Mutations of a helical minibinder against an AraC/XylS-type protein from Prauserella flavalba

The starting design was a 63-residue minibinder that laid two helices against its target, an HTH araC/xylS-type domain-containing protein from Prauserella flavalba. Binding was never measured; all structures and effects described here were computed predictions.

Target sequence: MERCPRAGSGSLTEIAGAVGLTRLALHDAFREHCGMTPQQYLRLVRLDGVRADLLAAPLAGVTIDEVALRWGFAHNRAFLLWYRERFGEWPAQTLRR

Starting design: QQLSVRERFFEIMEKILKRNFIEKFKKKLGVKDEDFELTEEEQKEIDKKVKKSMKKIKKIIFA

This is the structural model for those sequences.
């Protein structure tokens, strides 16, 4: 038997399971309310969390790697492009503010 | 007023949960959709369940 197909799924799968909803029900509701998938919306929430943490910690010696990981991102090209797309600057620029 | 992305996410989640609990409650009672109204006590109970579920969601997201 291969690994469980749902093992290691993102936070959305955990959220759905915890509250007794299907992922499909969540998807349909988010499409209805805002025209986005719940995954897309949750990514924006997490990016905002990263930015807030970077702005709050200029003296704490926080690395971008640590903050990104806390919010469920790998510090890779996809994360950097998503961050820049949303905020118009790279995470390193936010940290140096 | 204008809600942050985070606030809007939880607003949508709260609405979804509330609708889900109300539908389960209606099925439990066997009532028809068009004549169903919650009592004040039933509304409070549903709100309590929604708050409990929202705490779980926040723990998953904000670990």
């Amino acid at each position: 038997m291969e690994r469980c197909p749902r093992a290691g799924s993102g936070s959305l799968t955990e959220i759905a399971g915890a509250v007794g909803l299907t992922r499909l029900a969540l998807h349909d509701a988010f499409r209805e309310h805002c025209g986005m998938t719940p995954q897309q919306y949750l990514r924006l929430v997490r990016l905002d969390g990263v930015r807030a943490d970077l702005l709050a910690a200029p003296l704490a010696g926080v690395t971008i790697d640590e903050v990104a990981l806390r919010w469920g991102f790998a510090h890779n090209r996809a994360f950097l492009l998503w961050y820049r797309e949303r905020f118009g600057e790279w995470p390193a620029q936010t940290l140096r503010r | 007023q204008q809600l942050s992305v985070r606030e809007r996410f939880f607003e949508i989640m709260e609405k979804i949960l509330k609708r889900n609990f109300i539908e389960k409650f209606k099925k439990k009672l066997g009532v028809k959709d068009e004549d169903f109204e919650l009592t004040e006590e039933e509304q409070k109970e549903i709100d309590k369940k929604v708050k409990k579920s929202m705490k779980k969601i926040k723990k998953i997201i904000f670990a």

On the binder's first helix, Val5, Phe9, Ile12, Met13 and Ile16 covered a largely hydrophobic surface that included target Leu26, Phe30, Tyr41 and Val45, while binder Arg19 formed a salt bridge with target Glu32. On the second helix, Ile57, Ile60 and Ile61 gathered around target Ile15. Each mutant was made from, and compared with, the best design so far, called the incumbent.

The first mutant changed binder arginine 8 to phenylalanine, serine 53 to leucine and isoleucine 60 to tyrosine. Arg8 had rested on target Tyr41 and Ile60 on target Ser11, Glu14 and Ile15; Ser53 had no steady partner. Together the mutations made for a worse predicted binder. The mutant could not be placed reliably on the target, leaving the cause unresolved.

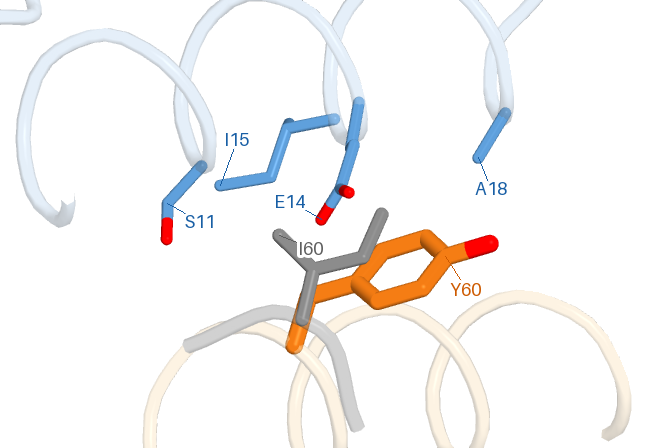
Isoleucine 60 to tyrosine beside target Ser11, Glu14 and Ile15, with the old side chain gray, the new one orange and target residues blue. In every panel, a dashed line is a polar contact in that particular model; the text follows the consensus of the predictions, so the two can differ.

Serine 53 to glycine was paired with isoleucine 61 to leucine, where Ile61 had touched target Ile15 and Leu42. Predicted affinity rose greatly, and this mutant became the incumbent. Leu61 stayed on target Ile15 and formed a backbone-to-backbone hydrogen bond with target Arg6. The binder's own Arg6 gained a salt bridge to target Glu2 and a hydrogen bond to the backbone of target Arg3, although some packing was lost elsewhere. Leucine, branching farther from the backbone, may have let the chain settle closer, but neither mutation was tested alone.

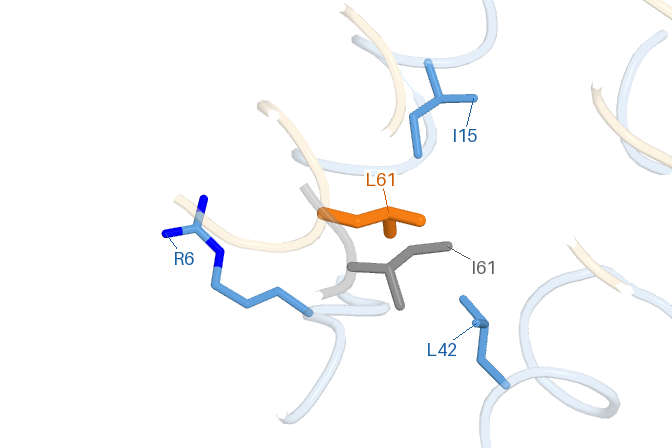
Isoleucine 61 to leucine, with target Arg6, Ile15 and Leu42.

Asparagine 20 to lysine came with leucine 61 to phenylalanine. Asn20 had hydrogen-bonded to the backbone of target Val19 and touched target Leu21, while Leu61 held target Arg6 and Ile15. The pair weakened the modelled association. Lys20 preserved its hydrogen bond, but Phe61, lying against target Pro5, Ile15 and Leu42, lost the one to target Arg6. The ring may have displaced the binder's backbone.

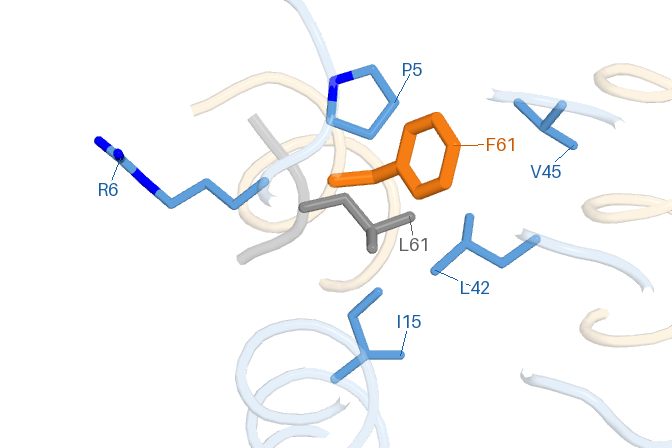
Leucine 61 to phenylalanine, with target Pro5, Arg6, Ile15 and Leu42.

The next mutations were phenylalanine 36 to tyrosine, glutamate 37 to isoleucine and alanine 63 to glycine. Of these loop residues, only Ala63 had grazed the target, at Arg6. What followed was impaired predicted binding. None of the replacements made steady contact, and binder Arg6 lost its salt bridge to target Glu2, suggesting an indirect effect.

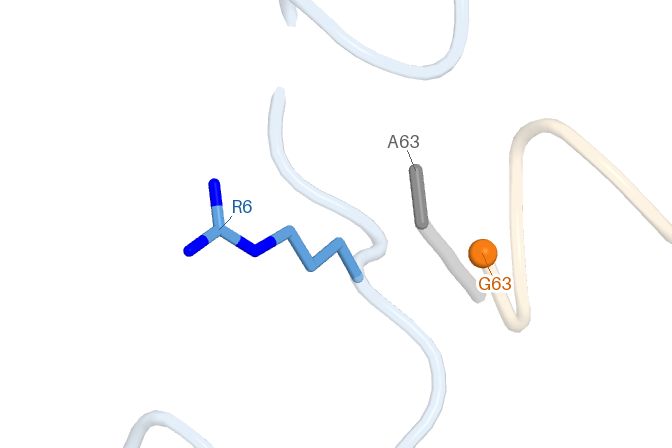
Alanine 63 to glycine, near target Arg6.

Phenylalanine 9 to methionine accompanied asparagine 20 to isoleucine. Phe9 had sat among target Phe30, Pro38, Tyr41 and Leu42, and Asn20 had bonded to the backbone of target Val19. The result was a much worse predicted binder. Met9 reached only target Tyr41 and Leu42, and Ile20 lost the hydrogen bond. Both the missing ring and the missing amide could have contributed.

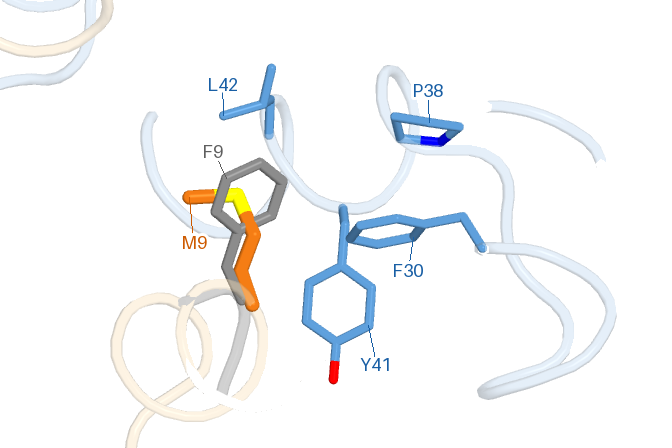
Phenylalanine 9 to methionine, with target Phe30, Pro38, Tyr41 and Leu42.

Another mutant combined phenylalanine 9 to glutamate, isoleucine 12 to tryptophan and isoleucine 60 to serine. Phe9 and Ile12 had shared target Phe30, and Ile60 had leaned on target Ile15. Computed affinity fell sharply, and no dependable binding arrangement emerged. A charge facing a hydrophobic surface, a bulky indole and a loss of nonpolar packing were all plausible causes.

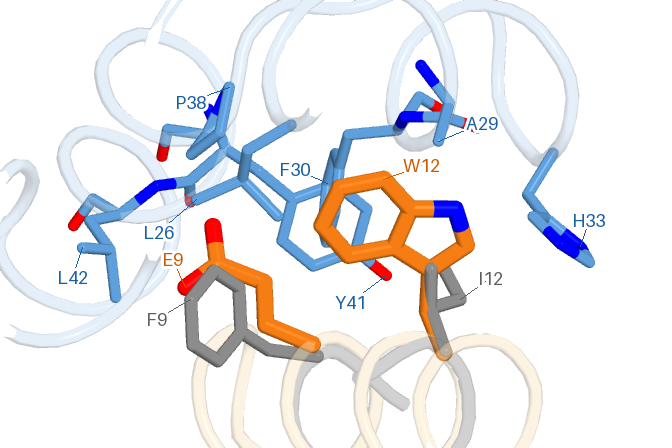
Isoleucine 12 to tryptophan and phenylalanine 9 to glutamate, laid onto the earlier design's pose near target Phe30, His33, Tyr41 and Leu42.

Arginine 6 to alanine, isoleucine 12 to asparagine and leucine 61 to lysine were made together. The original residues had engaged target Glu2, Phe30 and Ile15, respectively, among others. The combination greatly weakened the predicted association. The binder's placement became uncertain, perhaps because a salt bridge was removed while both helices presented polar groups to nonpolar partners.

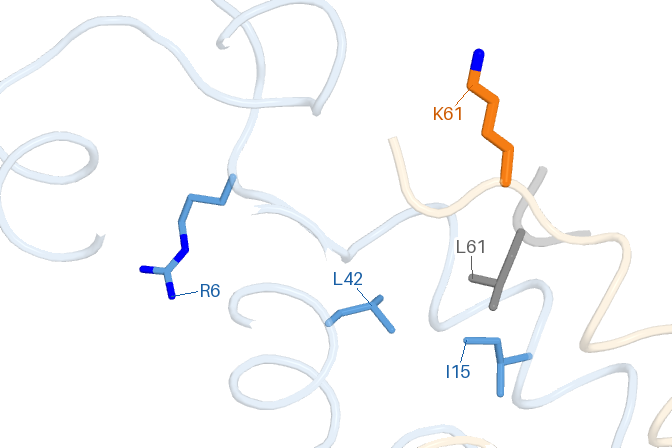
Leucine 61 to lysine, with target Arg6, Ile15 and Leu42.

Valine 5 to methionine was joined by leucine 61 to tryptophan. Val5 had touched target Tyr41, Leu44 and Val45, and Leu61 target Arg6 and Ile15. A large impairment of modelled binding followed. Met5 left target Val45. Trp61 kept the backbone hydrogen bond but exchanged target Ile15 for Pro5, Ala7, Leu42 and Val45, and the salt bridge to target Glu2 disappeared. The added bulk may have shifted the fit despite creating contacts.

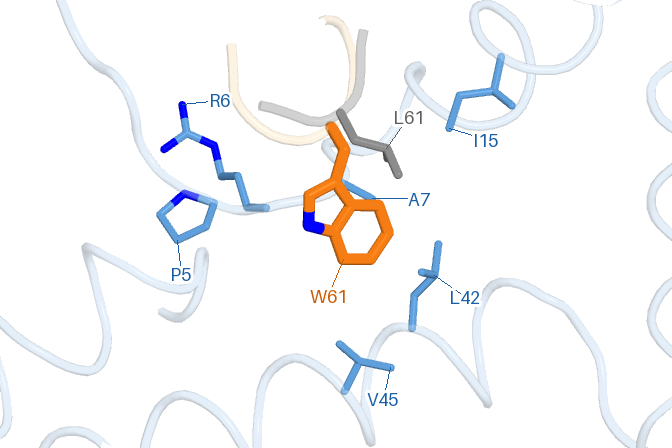
Leucine 61 to tryptophan, with target Pro5, Arg6, Ala7, Ile15, Leu42 and Val45.

Valine 5 to alanine was tested alone, at the same site against target Tyr41, Leu44 and Val45. It made for a better predicted binder and was carried forward. Ala5 touched only target Val45, so the contacts did not explain the gain. Alanine's greater helix propensity, or relief of crowding, may have been responsible.

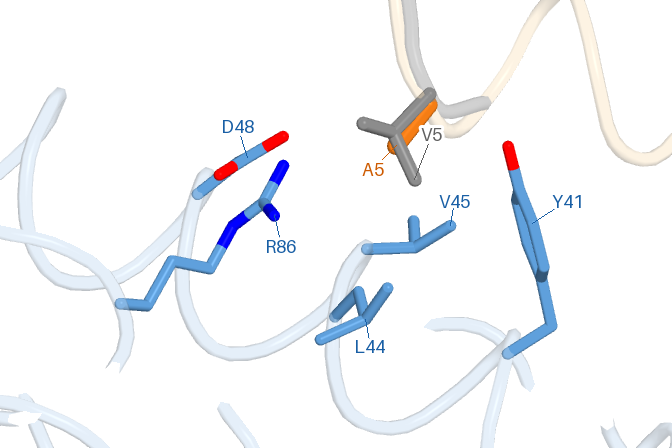
Valine 5 to alanine, with target Tyr41, Leu44 and Val45.

Isoleucine 12 to serine, also alone, altered a residue that had spanned target Phe30, His33 and Cys34. Predicted affinity was much lower. Ser12 retained only target Phe30, and a new hydrogen bond from binder Lys24 to the backbone of target Gly20 did not compensate. This patch appeared to need more hydrophobic bulk than serine supplied.

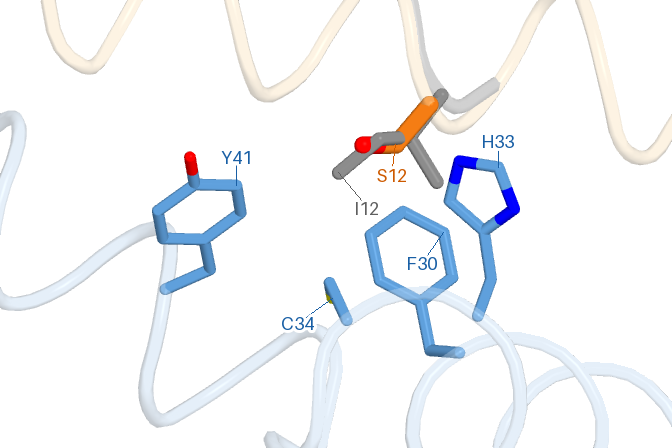
Isoleucine 12 to serine, with target Phe30, His33 and Cys34.

Arginine 6 to serine, asparagine 20 to glutamine and isoleucine 60 to asparagine replaced residues whose partners had included target Glu2, Val19 and Ile15, respectively. These mutations greatly weakened the computed association. No reliable complex was obtained, so the loss of arginine's charge and isoleucine's nonpolar surface remained only possible explanations.

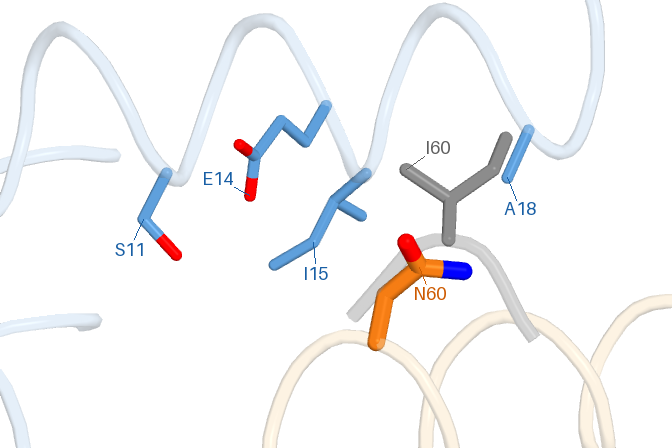
Isoleucine 60 to asparagine, with target Ser11, Glu14 and Ile15.

The binder was then changed by alanine 5 to glycine, arginine 6 to valine and lysine 15 to methionine. Ala5 had touched target Val45, Arg6 target Glu2, Arg3 and Val45, and Lys15 target His33. Predicted binding was impaired. Gly5 traded its packing for a backbone hydrogen bond to target Tyr41, Val6 only brushed target Pro5 and Val45, and Met15 stayed on target His33. The lost salt bridge and glycine's flexibility within a helix were likely costs.

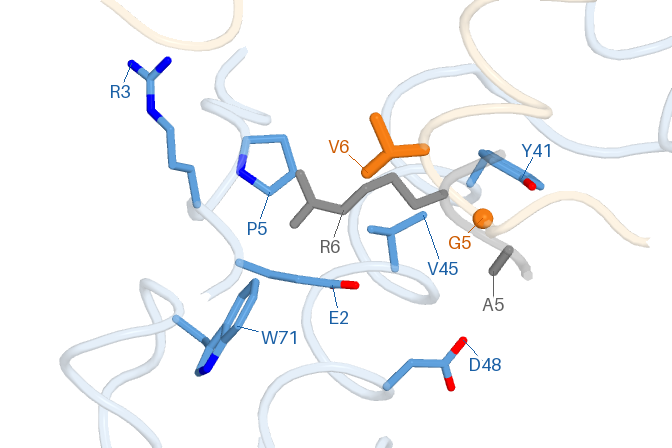
Arginine 6 to valine and alanine 5 to glycine, with target Glu2, Arg3, Tyr41 and Val45.

Isoleucine 12 to leucine was combined with leucine 17 to lysine. Ile12 had covered target Phe30, His33 and Cys34, and Leu17 target Val19. The pair made for a much worse binder in the prediction. Leu12 lost target Cys34, while Lys17 kept target Val19 and hydrogen-bonded to the backbone of target Ala18. Either an altered shape at position 12 or a charge beside the nonpolar valine could have hurt.

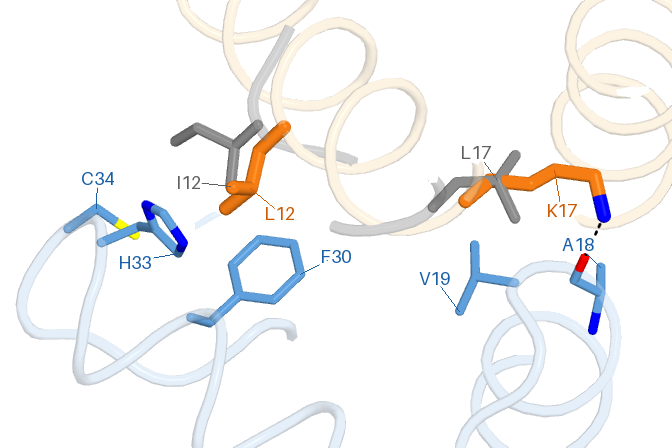
Isoleucine 12 to leucine and leucine 17 to lysine, with target Ala18, Val19, Phe30, His33 and Cys34.

Glutamate 41 to aspartate affected a second-helix residue with no steady target contact. Expected affinity was essentially unchanged, and the incumbent was retained. Asp41 likewise had no target partner, consistent with a conservative substitution outside the interface.

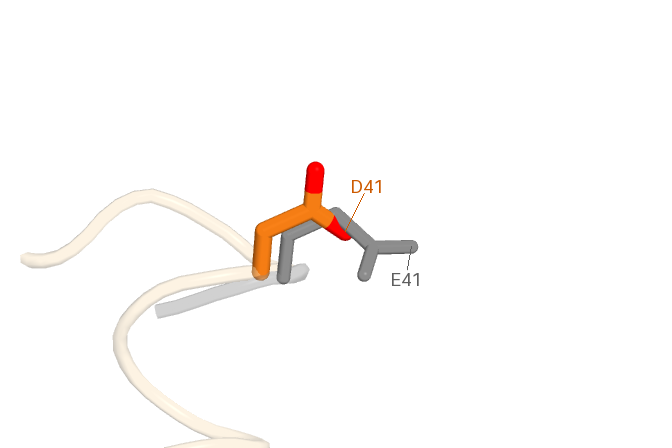
Glutamate 41 to aspartate, with no target residue close enough to be drawn.

Alanine 5 to tyrosine came with methionine 13 to isoleucine. Ala5 had met target Val45, and Met13 target Leu26 and Phe30. The mutations weakened the modelled association. Tyr5 reached target Tyr41, Leu44 and Arg86 instead, and Ile13 kept only target Phe30. Crowding at position 5 or shorter reach at position 13 may have accounted for this.

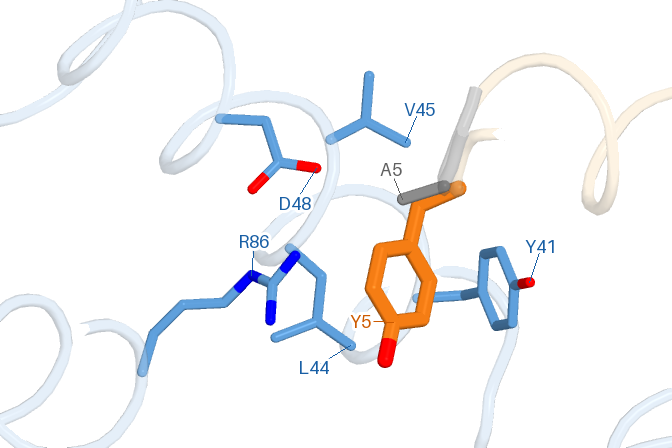
Alanine 5 to tyrosine, with target Tyr41, Leu44, Val45 and Arg86.

Leucine 17 to alanine was made alongside glutamate 37 to isoleucine and alanine 63 to glycine. Leu17 had rested on target Val19, Glu37 had no steady partner, and Ala63 had skimmed target Arg3 and Arg6. Predicted binding was enhanced, and all three mutations were carried forward. Ala17 still touched target Val19, now joined by binder Phe21, and binder Asn20 and Lys24 hydrogen-bonded to the backbone of target Gly20, although binder Arg6 lost its bonds to target Glu2 and Arg3. The smaller side chain may have let the helix approach this target loop. Both binder loop mutations had appeared in an earlier losing mutant, which pointed toward Ala17 without isolating it.

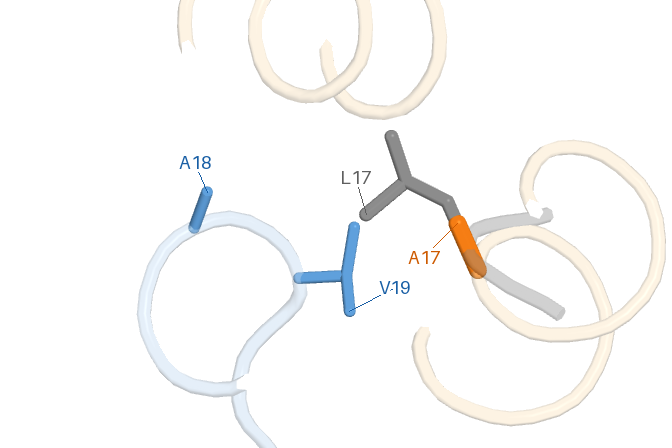
Leucine 17 to alanine, with target Ala18 and Val19.

Alanine 5 to tryptophan was paired with lysine 56 to tryptophan. Ala5 had lain against target Leu44 and Val45, and Lys56 against target Ala18. They made for a much worse predicted binder. Trp5 added target Met36, Tyr41 and Arg86 to its partners, and Trp56 stayed on target Ala18. These contacts did not explain the decline, though crowding would fit the results with other large residues at position 5.

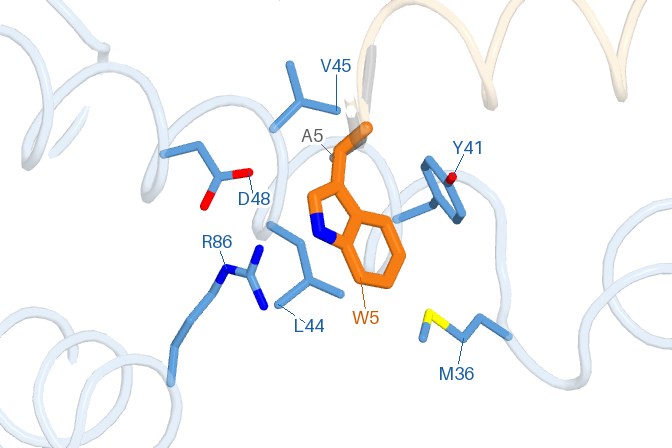
Alanine 5 to tryptophan, with target Met36, Tyr41, Leu44, Val45 and Arg86.

The best design overall carried Ala5, Ala17, Ile37, Gly53, Leu61 and Gly63. It was predicted to bind far better than the starting design, with a confidently modelled interface.

Final design: QQLSARERFFEIMEKIAKRNFIEKFKKKLGVKDEDFILTEEEQKEIDKKVKKGMKKIKKILFG

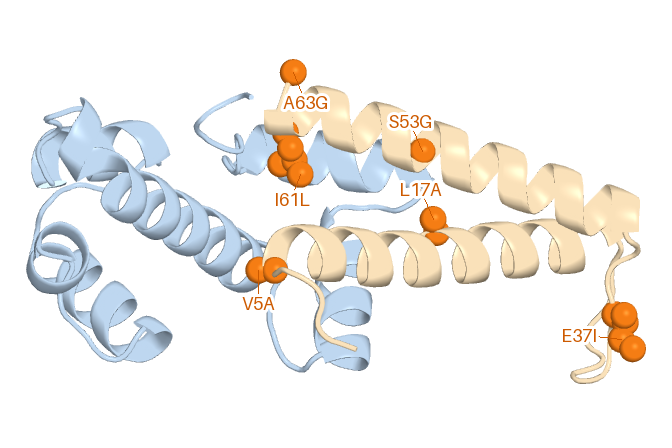
The final complex, with the target pale blue, the binder pale orange and side chains that differ from the start shown as orange spheres.

The predictions favored a hydrophobic stripe on the binder's first helix: aromatic Phe9 among target Phe30, Tyr41 and Leu42, Ile12 against target Phe30, His33 and Cys34, and Met13 and Ile16 over target Leu26. At either end of that stripe they favored alanine, clearly at position 5 and tentatively at 17. On the second helix, aliphatic Ile57, Ile60 and Leu61 covered target Ile15, with Leu61 also bonding to the backbone of target Arg6. Polar binder residues lined the rim, Arg19 pairing with target Glu32, and Asn20 and Lys24 donating hydrogen bonds to the target backbone around Gly20. Binder Arg6 was retained, though its salt bridge proved dispensable. The predictions disfavored a small polar residue at position 12 and, on evidence from combined mutations only, polar or charged residues at 9, 60 and 61 and aromatic bulk at 5, 60 and 61, even where that bulk added contacts.